Changing a nanobody against coproheme decarboxylase

The target is coproheme decarboxylase from Listeria monocytogenes serovar 1/2a: MNEAVKTLDGWFCLHDFRSIDWAAWRELNPGNQELMLNELSHFLSDMEITKNIGEGEHTIYSILGQKADLVFFTLRDSLEALNEVENRFNKLAIADYLLPTYSYISVVELSNYLASHMAGGDDPYQNKGVRARLYPALPPKKHICFYPMSKKRDGADNWYMLPMEERQQLIRDHGLIGRSYAGKVQQIIGGSIGFDDYEWGVTLFSDDALEFKRIVTEMRFDEASARYAEFGSFFIGNLLLSEQLSKLFTI

The starting binder is a nanobody, numbered sequentially like the target: QVQLQESGGGLVQAGGSLRLSCAASGRTSDISQVGWFRQAPGKEREFVAAVVWDDGSTYNADSVKGRFTISRDNAKNTVSLQMNSLKPEDTAVYYCAALVRSEGRRRPEFYWGQGTQVTVSS

Predicted complex (target, then binder):
Amino acid sequence: MNEAVKTLDGWFCLHDFRSIDWAAWRELNPGNQELMLNELSHFLSDMEITKNIGEGEHTIYSILGQKADLVFFTLRDSLEALNEVENRFNKLAIADYLLPTYSYISVVELSNYLASHMAGGDDPYQNKGVRARLYPALPPKKHICFYPMSKKRDGADNWYMLPMEERQQLIRDHGLIGRSYAGKVQQIIGGSIGFDDYEWGVTLFSDDALEFKRIVTEMRFDEASARYAEFGSFFIGNLLLSEQLSKLFTI
Amino acid sequence: QVQLQESGGGLVQAGGSLRLSCAASGRTSDISQVGWFRQAPGKEREFVAAVVWDDGSTYNADSVKGRFTISRDNAKNTVSLQMNSLKPEDTAVYYCAALVRSEGRRRPEFYWGQGTQVTVSS
Repeated sequence: MNEAVKTLDGWFCLHDFRSIDWAAWRELNPGNQELMLNELSHFLSDMEITKNIGEGEHTIYSILGQKADLVFFTLRDSLEALNEVENRFNKLAIADYLLPTYSYISVVELSNYLASHMAGGDDPYQNKGVRARLYPALPPKKHICFYPMSKKRDGADNWYMLPMEERQQLIRDHGLIGRSYAGKVQQIIGGSIGFDDYEWGVTLFSDDALEFKRIVTEMRFDEASARYAEFGSFFIGNLLLSEQLSKLFTI
Repeated sequence: QVQLQESGGGLVQAGGSLRLSCAASGRTSDISQVGWFRQAPGKEREFVAAVVWDDGSTYNADSVKGRFTISRDNAKNTVSLQMNSLKPEDTAVYYCAALVRSEGRRRPEFYWGQGTQVTVSS
């Protein structure tokens, strides 16, 4: 009757949101600040090596507003590898000045229906297009938008009790909106059922931040979202390249 | 506590070489990084080079890249700065600094030596 939806799974994801302790940072001798920034730079160089050999991804964005100041977004092929990165990051001296604010753990996923369609009867995990969606490179887009979300189980609006045919139609209609933003917004959908407080973590990338407003507005009028979605907090940010990160901490 | 003592400064002609040493004593097992900084009269202190304690990775400021080499002697708890092709612009007091972290989740500690003068004449 109501079978669990099957997915294919790719990268394990960690969104690590931090707030900068500016009062404490400001009190440091500039030489002491430089030592800590060198340690961070060394860590980031190792992350770049891992990326270049295809074993992970990472990016950093400056978050606007008071919910956070930075996000360190890391992709690895296992929880053990993510934990190793997280532990090494927290052992950096600068991490004592990067106060934990929020975090989100998820797994990049793709519906088995879409993956099977793309693979045409072959093993989807061997299909080049499927792998590109499960193991995306993080695009060097100017802006990021992250939000967690779930589907409702509220009386008549219970997503998981819908007949399969109805869910499939709603997913198809929703997907048409997402496809209309191809080339404008890149999405990474992380499944988080069993991993975090919401059921999905949605990460959007674009060179035009108004595209985030446009796509989310349009999706608010789509029945899958309008009737069944619950959204958490939105985090909006600007890309930080290595040299911009050092400048951020220079007083 | 970590104590740092620099040595090897002096007067040298342009194009010459000097080797600075930084001897670390005390609780040296918690050192995570040792670096060299320099300060010329009337200028801000600037980074020169650093070595990461556990894997030996090194970093150099662009102004000294190719001319200065930092290295660590694990047996002696000593960090050296080999300075070649010296220029009058390299004249400064050179300071050794250590970044120290323990597994006990304390804020990082910073220790600085007293400095050694390097003077490069034309």

Every structure and outcome here comes from computation, not from laboratory measurement.

Problem: What is the predicted net effect on binding when the starting design, our first template, receives V52N?

Solution: A net gain, so this variant becomes the template. Asn52, in the binder's CDR2, rests against target His42 as valine did, while binder Asp54 gains a hydrogen bond to that histidine. Binder Leu99 picks up target Met36, and binder Phe110 leaves target Leu35. A polar side chain may suit these polar surroundings better.

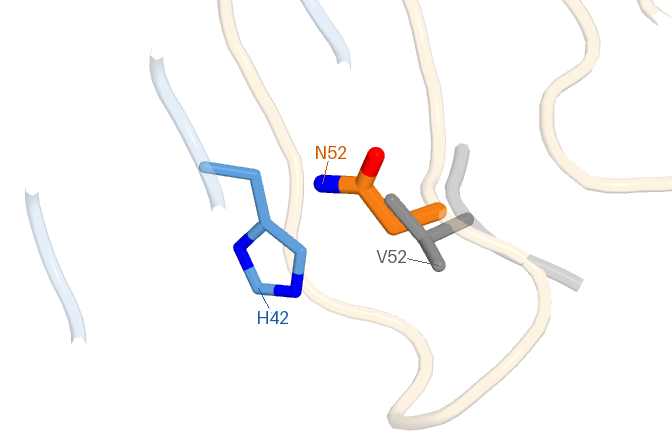
V52N beside target His42, with the old side chain gray, the new one orange and target residues blue. Throughout, dashed lines are the polar contacts of just the one model drawn; the discussion ignores those that don't recur across predictions.

Problem: With S32H and D54N, is the binder predicted to hold the target as well as before?

Solution: Yes, and even better, so both carry forward. In CDR1, His32 keeps serine's hydrogen bond to target Glu39 and adds close contact with it. Asn54 gives up aspartate's links to target His42 and Arg88, but binder Asp55 no longer sits near the like-charged target Asp46. Either the fuller contact or reduced repulsion could help.

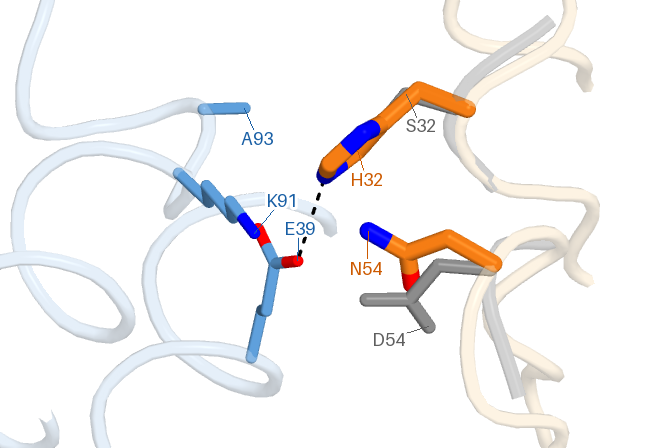
S32H and D54N near target Glu39, Lys91 and Ala93, with the old binder laid onto the new pose.

Problem: Say we introduce T58S and F110L. Gain, loss or no real change in predicted binding?

Solution: A large loss, and the template stays. Ser58 only grazes target His42, where threonine had no lasting contact. In CDR3, Phe110 lay against target Leu28, Asn32 and Met36, whereas Leu110 meets Asn29, Gly31 and Asn32. Losing both hydrophobic partners is a plausible cause.

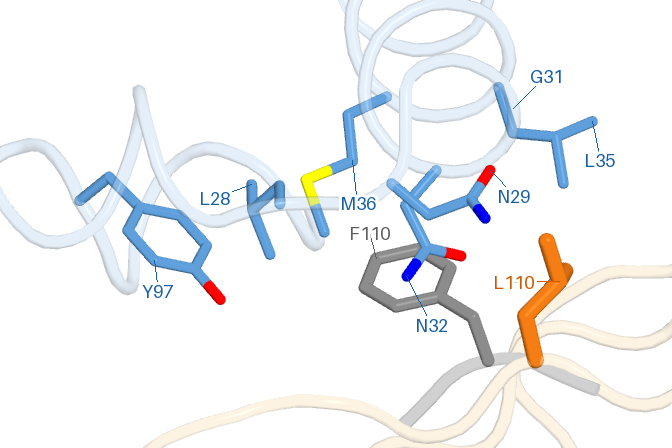
F110L among target Leu28, Asn29, Gly31, Asn32 and Met36.

Problem: Would you expect Y59F and R107K to destabilise the complex?

Solution: Yes, it is predicted to be much less stable, and we keep neither. Without its hydroxyl, Phe59 in CDR2 trades target Glu39 for Ser41. In CDR3, Arg107 had a salt bridge to target Asp21, a hydrogen bond to the Asp96 backbone and contact with Tyr97. Lysine keeps the charge yet merely brushes Asp96, suggesting that charge alone cannot replace those interactions.

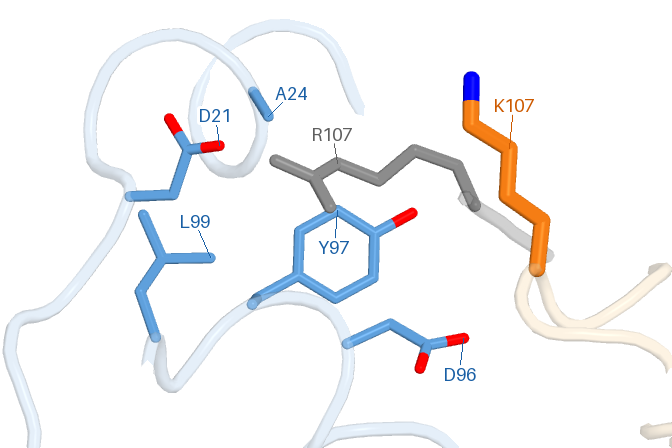
R107K near target Asp21, Asp96 and Tyr97.

Problem: What happens to predicted binding when the binder carries T58S, L99I and R107L?

Solution: It improves, and all three enter the template. Leu107 lies against target Asp96 and Tyr97, while neighbouring binder Arg106 takes over the Asp21 salt bridge and the Asp96 backbone bond. Ile99 in CDR3 keeps target Leu35 and Ala93 but loses Met36, and Ser58 skims His42. The handover between arginines may be what helps. The success of a variant containing T58S also casts more suspicion on F110L for the earlier loss.

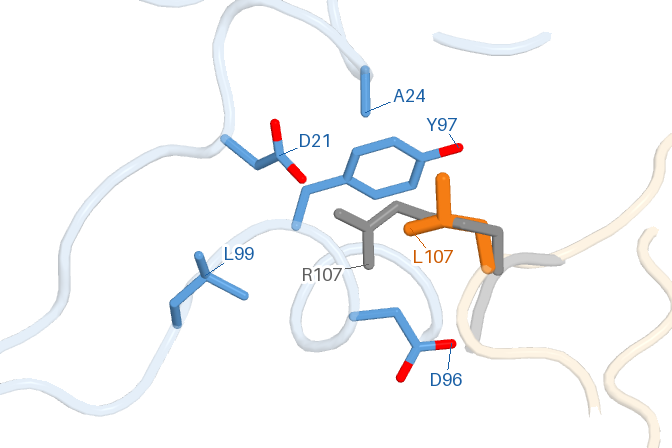
R107L near target Asp21, Asp96 and Tyr97.

Problem: Where is the variant with I99F, R106I and F110Y predicted to land relative to the template?

Solution: Far below it, with no reliable binding arrangement, so we can reason only from the template. Isoleucine cannot supply Arg106's salt bridge to target Asp21. Phe99 might crowd target Leu35 and Ala93, and Tyr110 brings a hydroxyl to a largely hydrophobic patch. Any of these could be responsible.

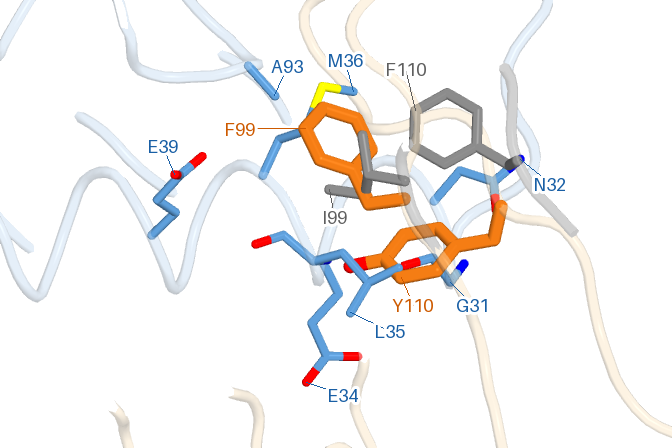
F110Y and I99F near target Asn32, Leu35, Met36 and Ala93, laid onto the template's pose.

Problem: What net effect on binding is predicted for N52Y, S57A and I99E?

Solution: A net loss, so the template stands. Tyr52 hydrogen-bonds to target Glu39, which asparagine hardly reached, but binder His32 loses its hold on that residue. Position 57 in CDR2 has no stable contact either way. Glu99 keeps target Ala93, abandons Leu35 and puts negative charge near Glu39, where repulsion may outweigh the new bonding.

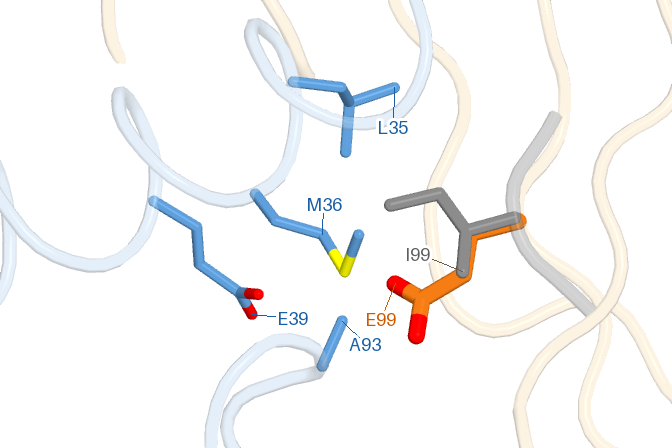
I99E among target Leu35, Met36, Glu39 and Ala93.

Problem: Is a variant with R106D, L107I and F110I expected to hold on as well as the template?

Solution: No, far less well, and no dependable pose emerges. Aspartate reverses the charge that paired with target Asp21. The two isoleucines reshape side chains that met target Asp96 and Tyr97 (from 107) and Leu28, Asn32 and Met36 (from 110). Charge reversal is an obvious suspect, but it is not tested alone.

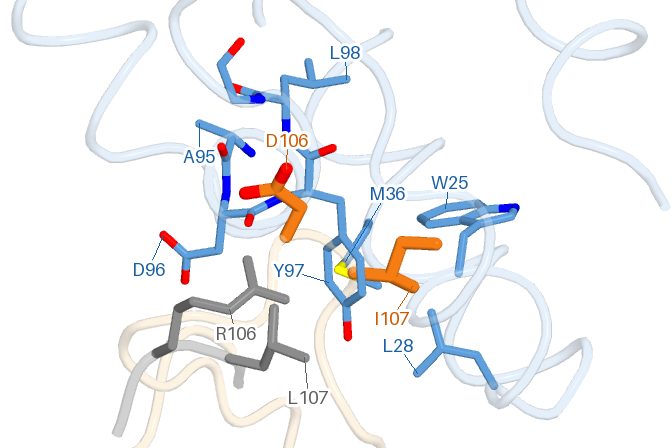
R106D and L107I near target Leu28, Met36, Asp96 and Tyr97, laid onto the template's pose.

Problem: Say we make N52K and F110E. Does predicted binding gain, lose or stay put?

Solution: It loses heavily, and the binder cannot be placed with confidence. Lysine replaces an asparagine that only grazed target Glu39. Glutamate replaces the ring lying against target Leu28 and Met36, and a charge there would probably be costly to shield from water.

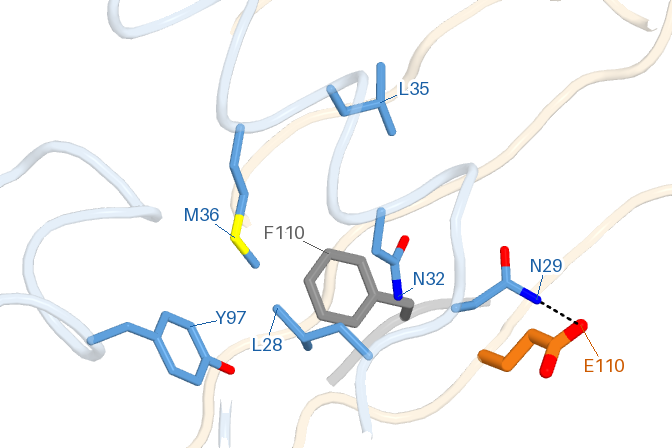
F110E near target Leu28, Asn32 and Met36.

Problem: Would you expect S57N, Y59F and I99L to make the complex less stable?

Solution: Yes, much less stable in the prediction, with no trustworthy pose. Ser57 had no lasting contact, and Leu99 served in earlier templates. That points tentatively to Tyr59, which lay against target Glu39 and His42 and whose change to phenylalanine again accompanies a large loss.

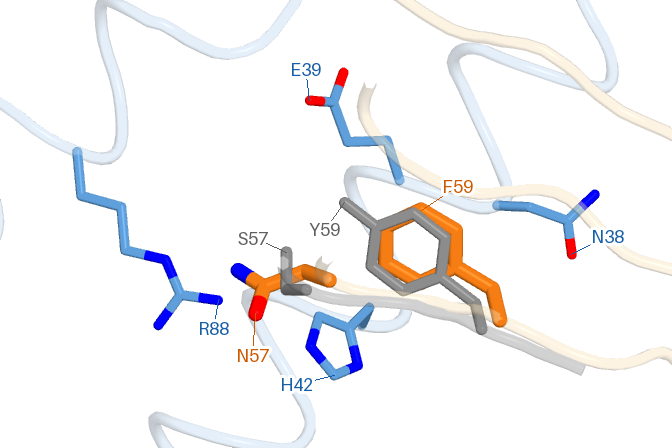
Y59F and S57N near target Asn38, Glu39, His42 and Arg88.

Problem: What becomes of modelled binding with L107V and P108D?

Solution: It stays about level, and we keep the template. Leu107 and Pro108 both rested on target Asp96 and Tyr97. Val107 bonds to those residues through its backbone and reaches Met36 and Ala93, while Asp108 makes only glancing contacts. Framework Arg45 of the binder gains a salt bridge to target Glu34, but other contacts go, so gains and losses seem to cancel.

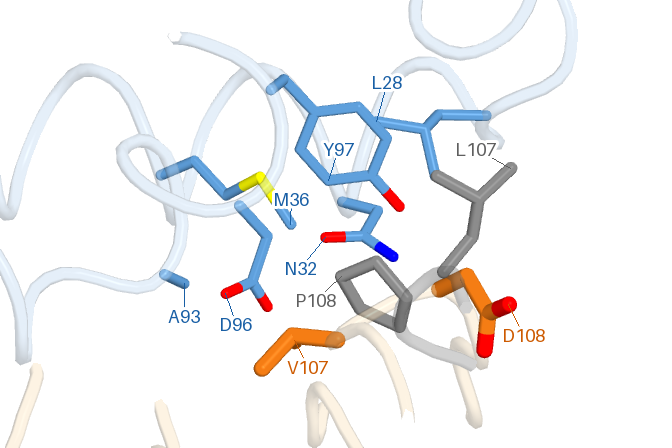
L107V and P108D near target Met36, Ala93, Asp96 and Tyr97, with the old binder laid onto the new pose.

Problem: Where does N54G land in predicted binding, relative to the template?

Solution: On par, so Asn54 stays. Neither asparagine nor glycine holds a lasting target contact at this CDR2 position, which suggests the side chain contributes little.

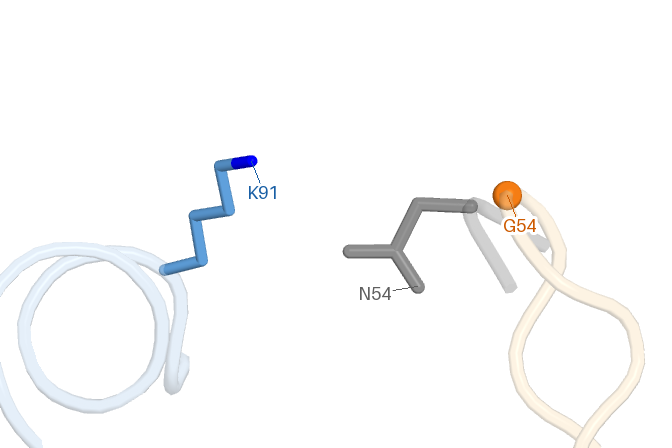
N54G with target Lys91.

Problem: What is the computed net effect on binding of N54R, S57L and L107D?

Solution: A large net loss, with no convincing pose. Positions 54 and 57 had no stable target contacts, though larger side chains could intrude. Asp107 puts a negative charge where leucine met target Asp96 and Tyr97, so repulsion is a reasonable guess.

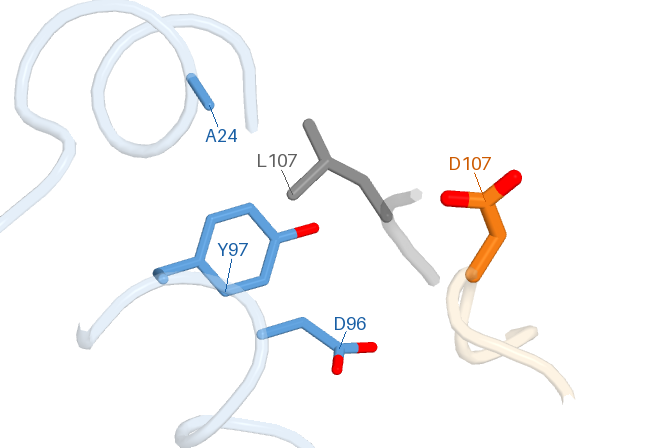
L107D near target Ala24, Asp96 and Tyr97.

Problem: With S57T, R101N and F110T, is the binder expected to hold on as well as before?

Solution: No, far less well, and its placement is uncertain. Ser57 made no lasting contact, but Arg101 in CDR3 bonded to the target backbone at Asn90, Lys91 and Leu92 and formed a salt bridge with Asp96. Asparagine lacks that reach and charge, while threonine probably covers little of Phe110's patch.

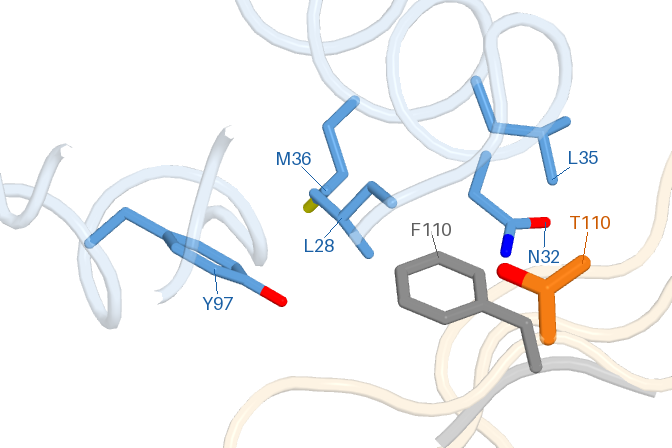
F110T near target Leu28, Asn32 and Met36, laid onto the template's pose.

Problem: Say we combine Q33V, S102Y and E103P. Gain, loss or no real change in predicted binding?

Solution: Gain, and all three carry forward. In CDR1, Gln33 brushed target Leu35 and Glu39, and valine brushes only Glu39. CDR3 positions 102 and 103 have no stable target contact before or after. Binder His32 gains a hydrogen bond to the target's Lys91 backbone. The changed residues' own contacts do not explain the improvement, though proline might stiffen the loop.

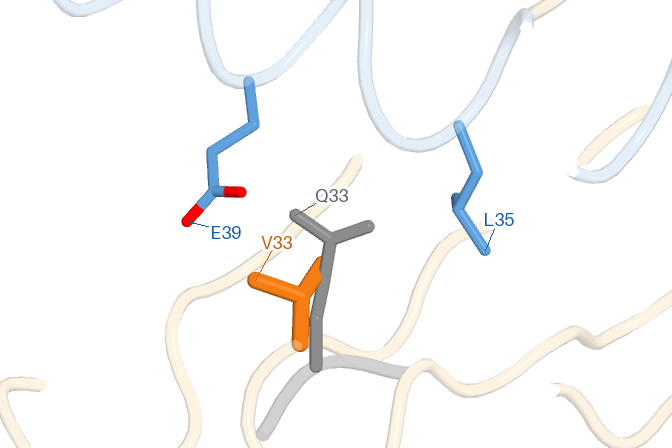
Q33V beside target Leu35 and Glu39.

Problem: Would you expect V33T, Y59I and R101N to destabilise the complex?

Solution: Yes, it is likely destabilised, so the template stands. Thr33, like valine, makes only light contact. Ile59 keeps target His42 but loses Asn38 and Glu39. Asn101 just grazes target Asp96, without arginine's salt bridge or backbone bonds. The shorter side chains at 59 and 101 may both contribute.

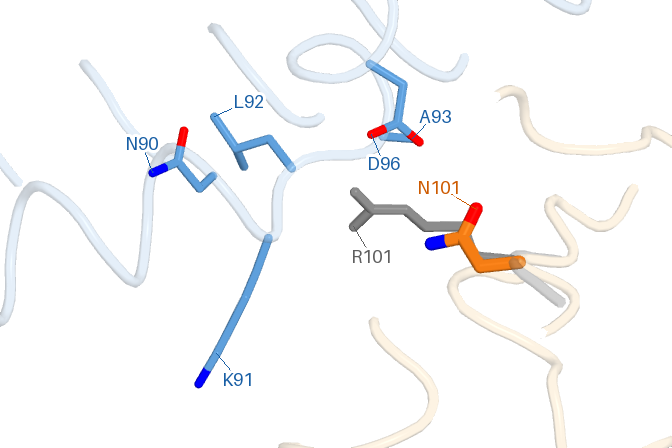
R101N near target Asn90, Lys91, Leu92, Ala93 and Asp96.

The best design overall carries S32H, Q33V, V52N, D54N, T58S, L99I, S102Y, E103P and R107L. It is predicted to bind far better than the start, through a confidently modelled interface: QVQLQESGGGLVQAGGSLRLSCAASGRTSDIHVVGWFRQAPGKEREFVAAVNWNDGSSYNADSVKGRFTISRDNAKNTVSLQMNSLKPEDTAVYYCAAIVRYPGRRLPEFYWGQGTQVTVSS

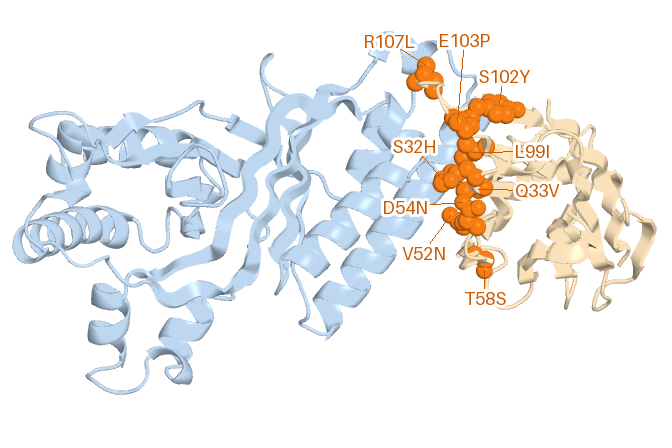
The final complex, with the target pale blue, the binder pale orange and side chains that differ from the start as orange spheres.

So what does this target want? The predictions favor hydrophobic cover from CDR3: binder Ile99 against target Leu35, Met36 and Ala93, Phe110 against Leu28 and Met36, and Leu107 and Pro108 against Tyr97, although the Val107 and Asp108 pair does about as well. They favor long, positive side chains at binder 101 and 106, where arginines pair with target Asp96 and Asp21 and bond to the target backbone. Around target Glu39 and His42, they favor the polar rings of binder His32 and Tyr59. Binder framework residues Phe37, Phe47 and Trp112 complete the interface along the target helix from Gly31 to Asn38, while binder position 54 needs no side chain.

The predictions argue against replacing binder Phe110, Tyr59, Arg101 or Arg106, and against acidic residues at binder 99, 106, 107 or 110. Each warning comes from variants with several changes, so it reflects a pattern rather than an isolated effect.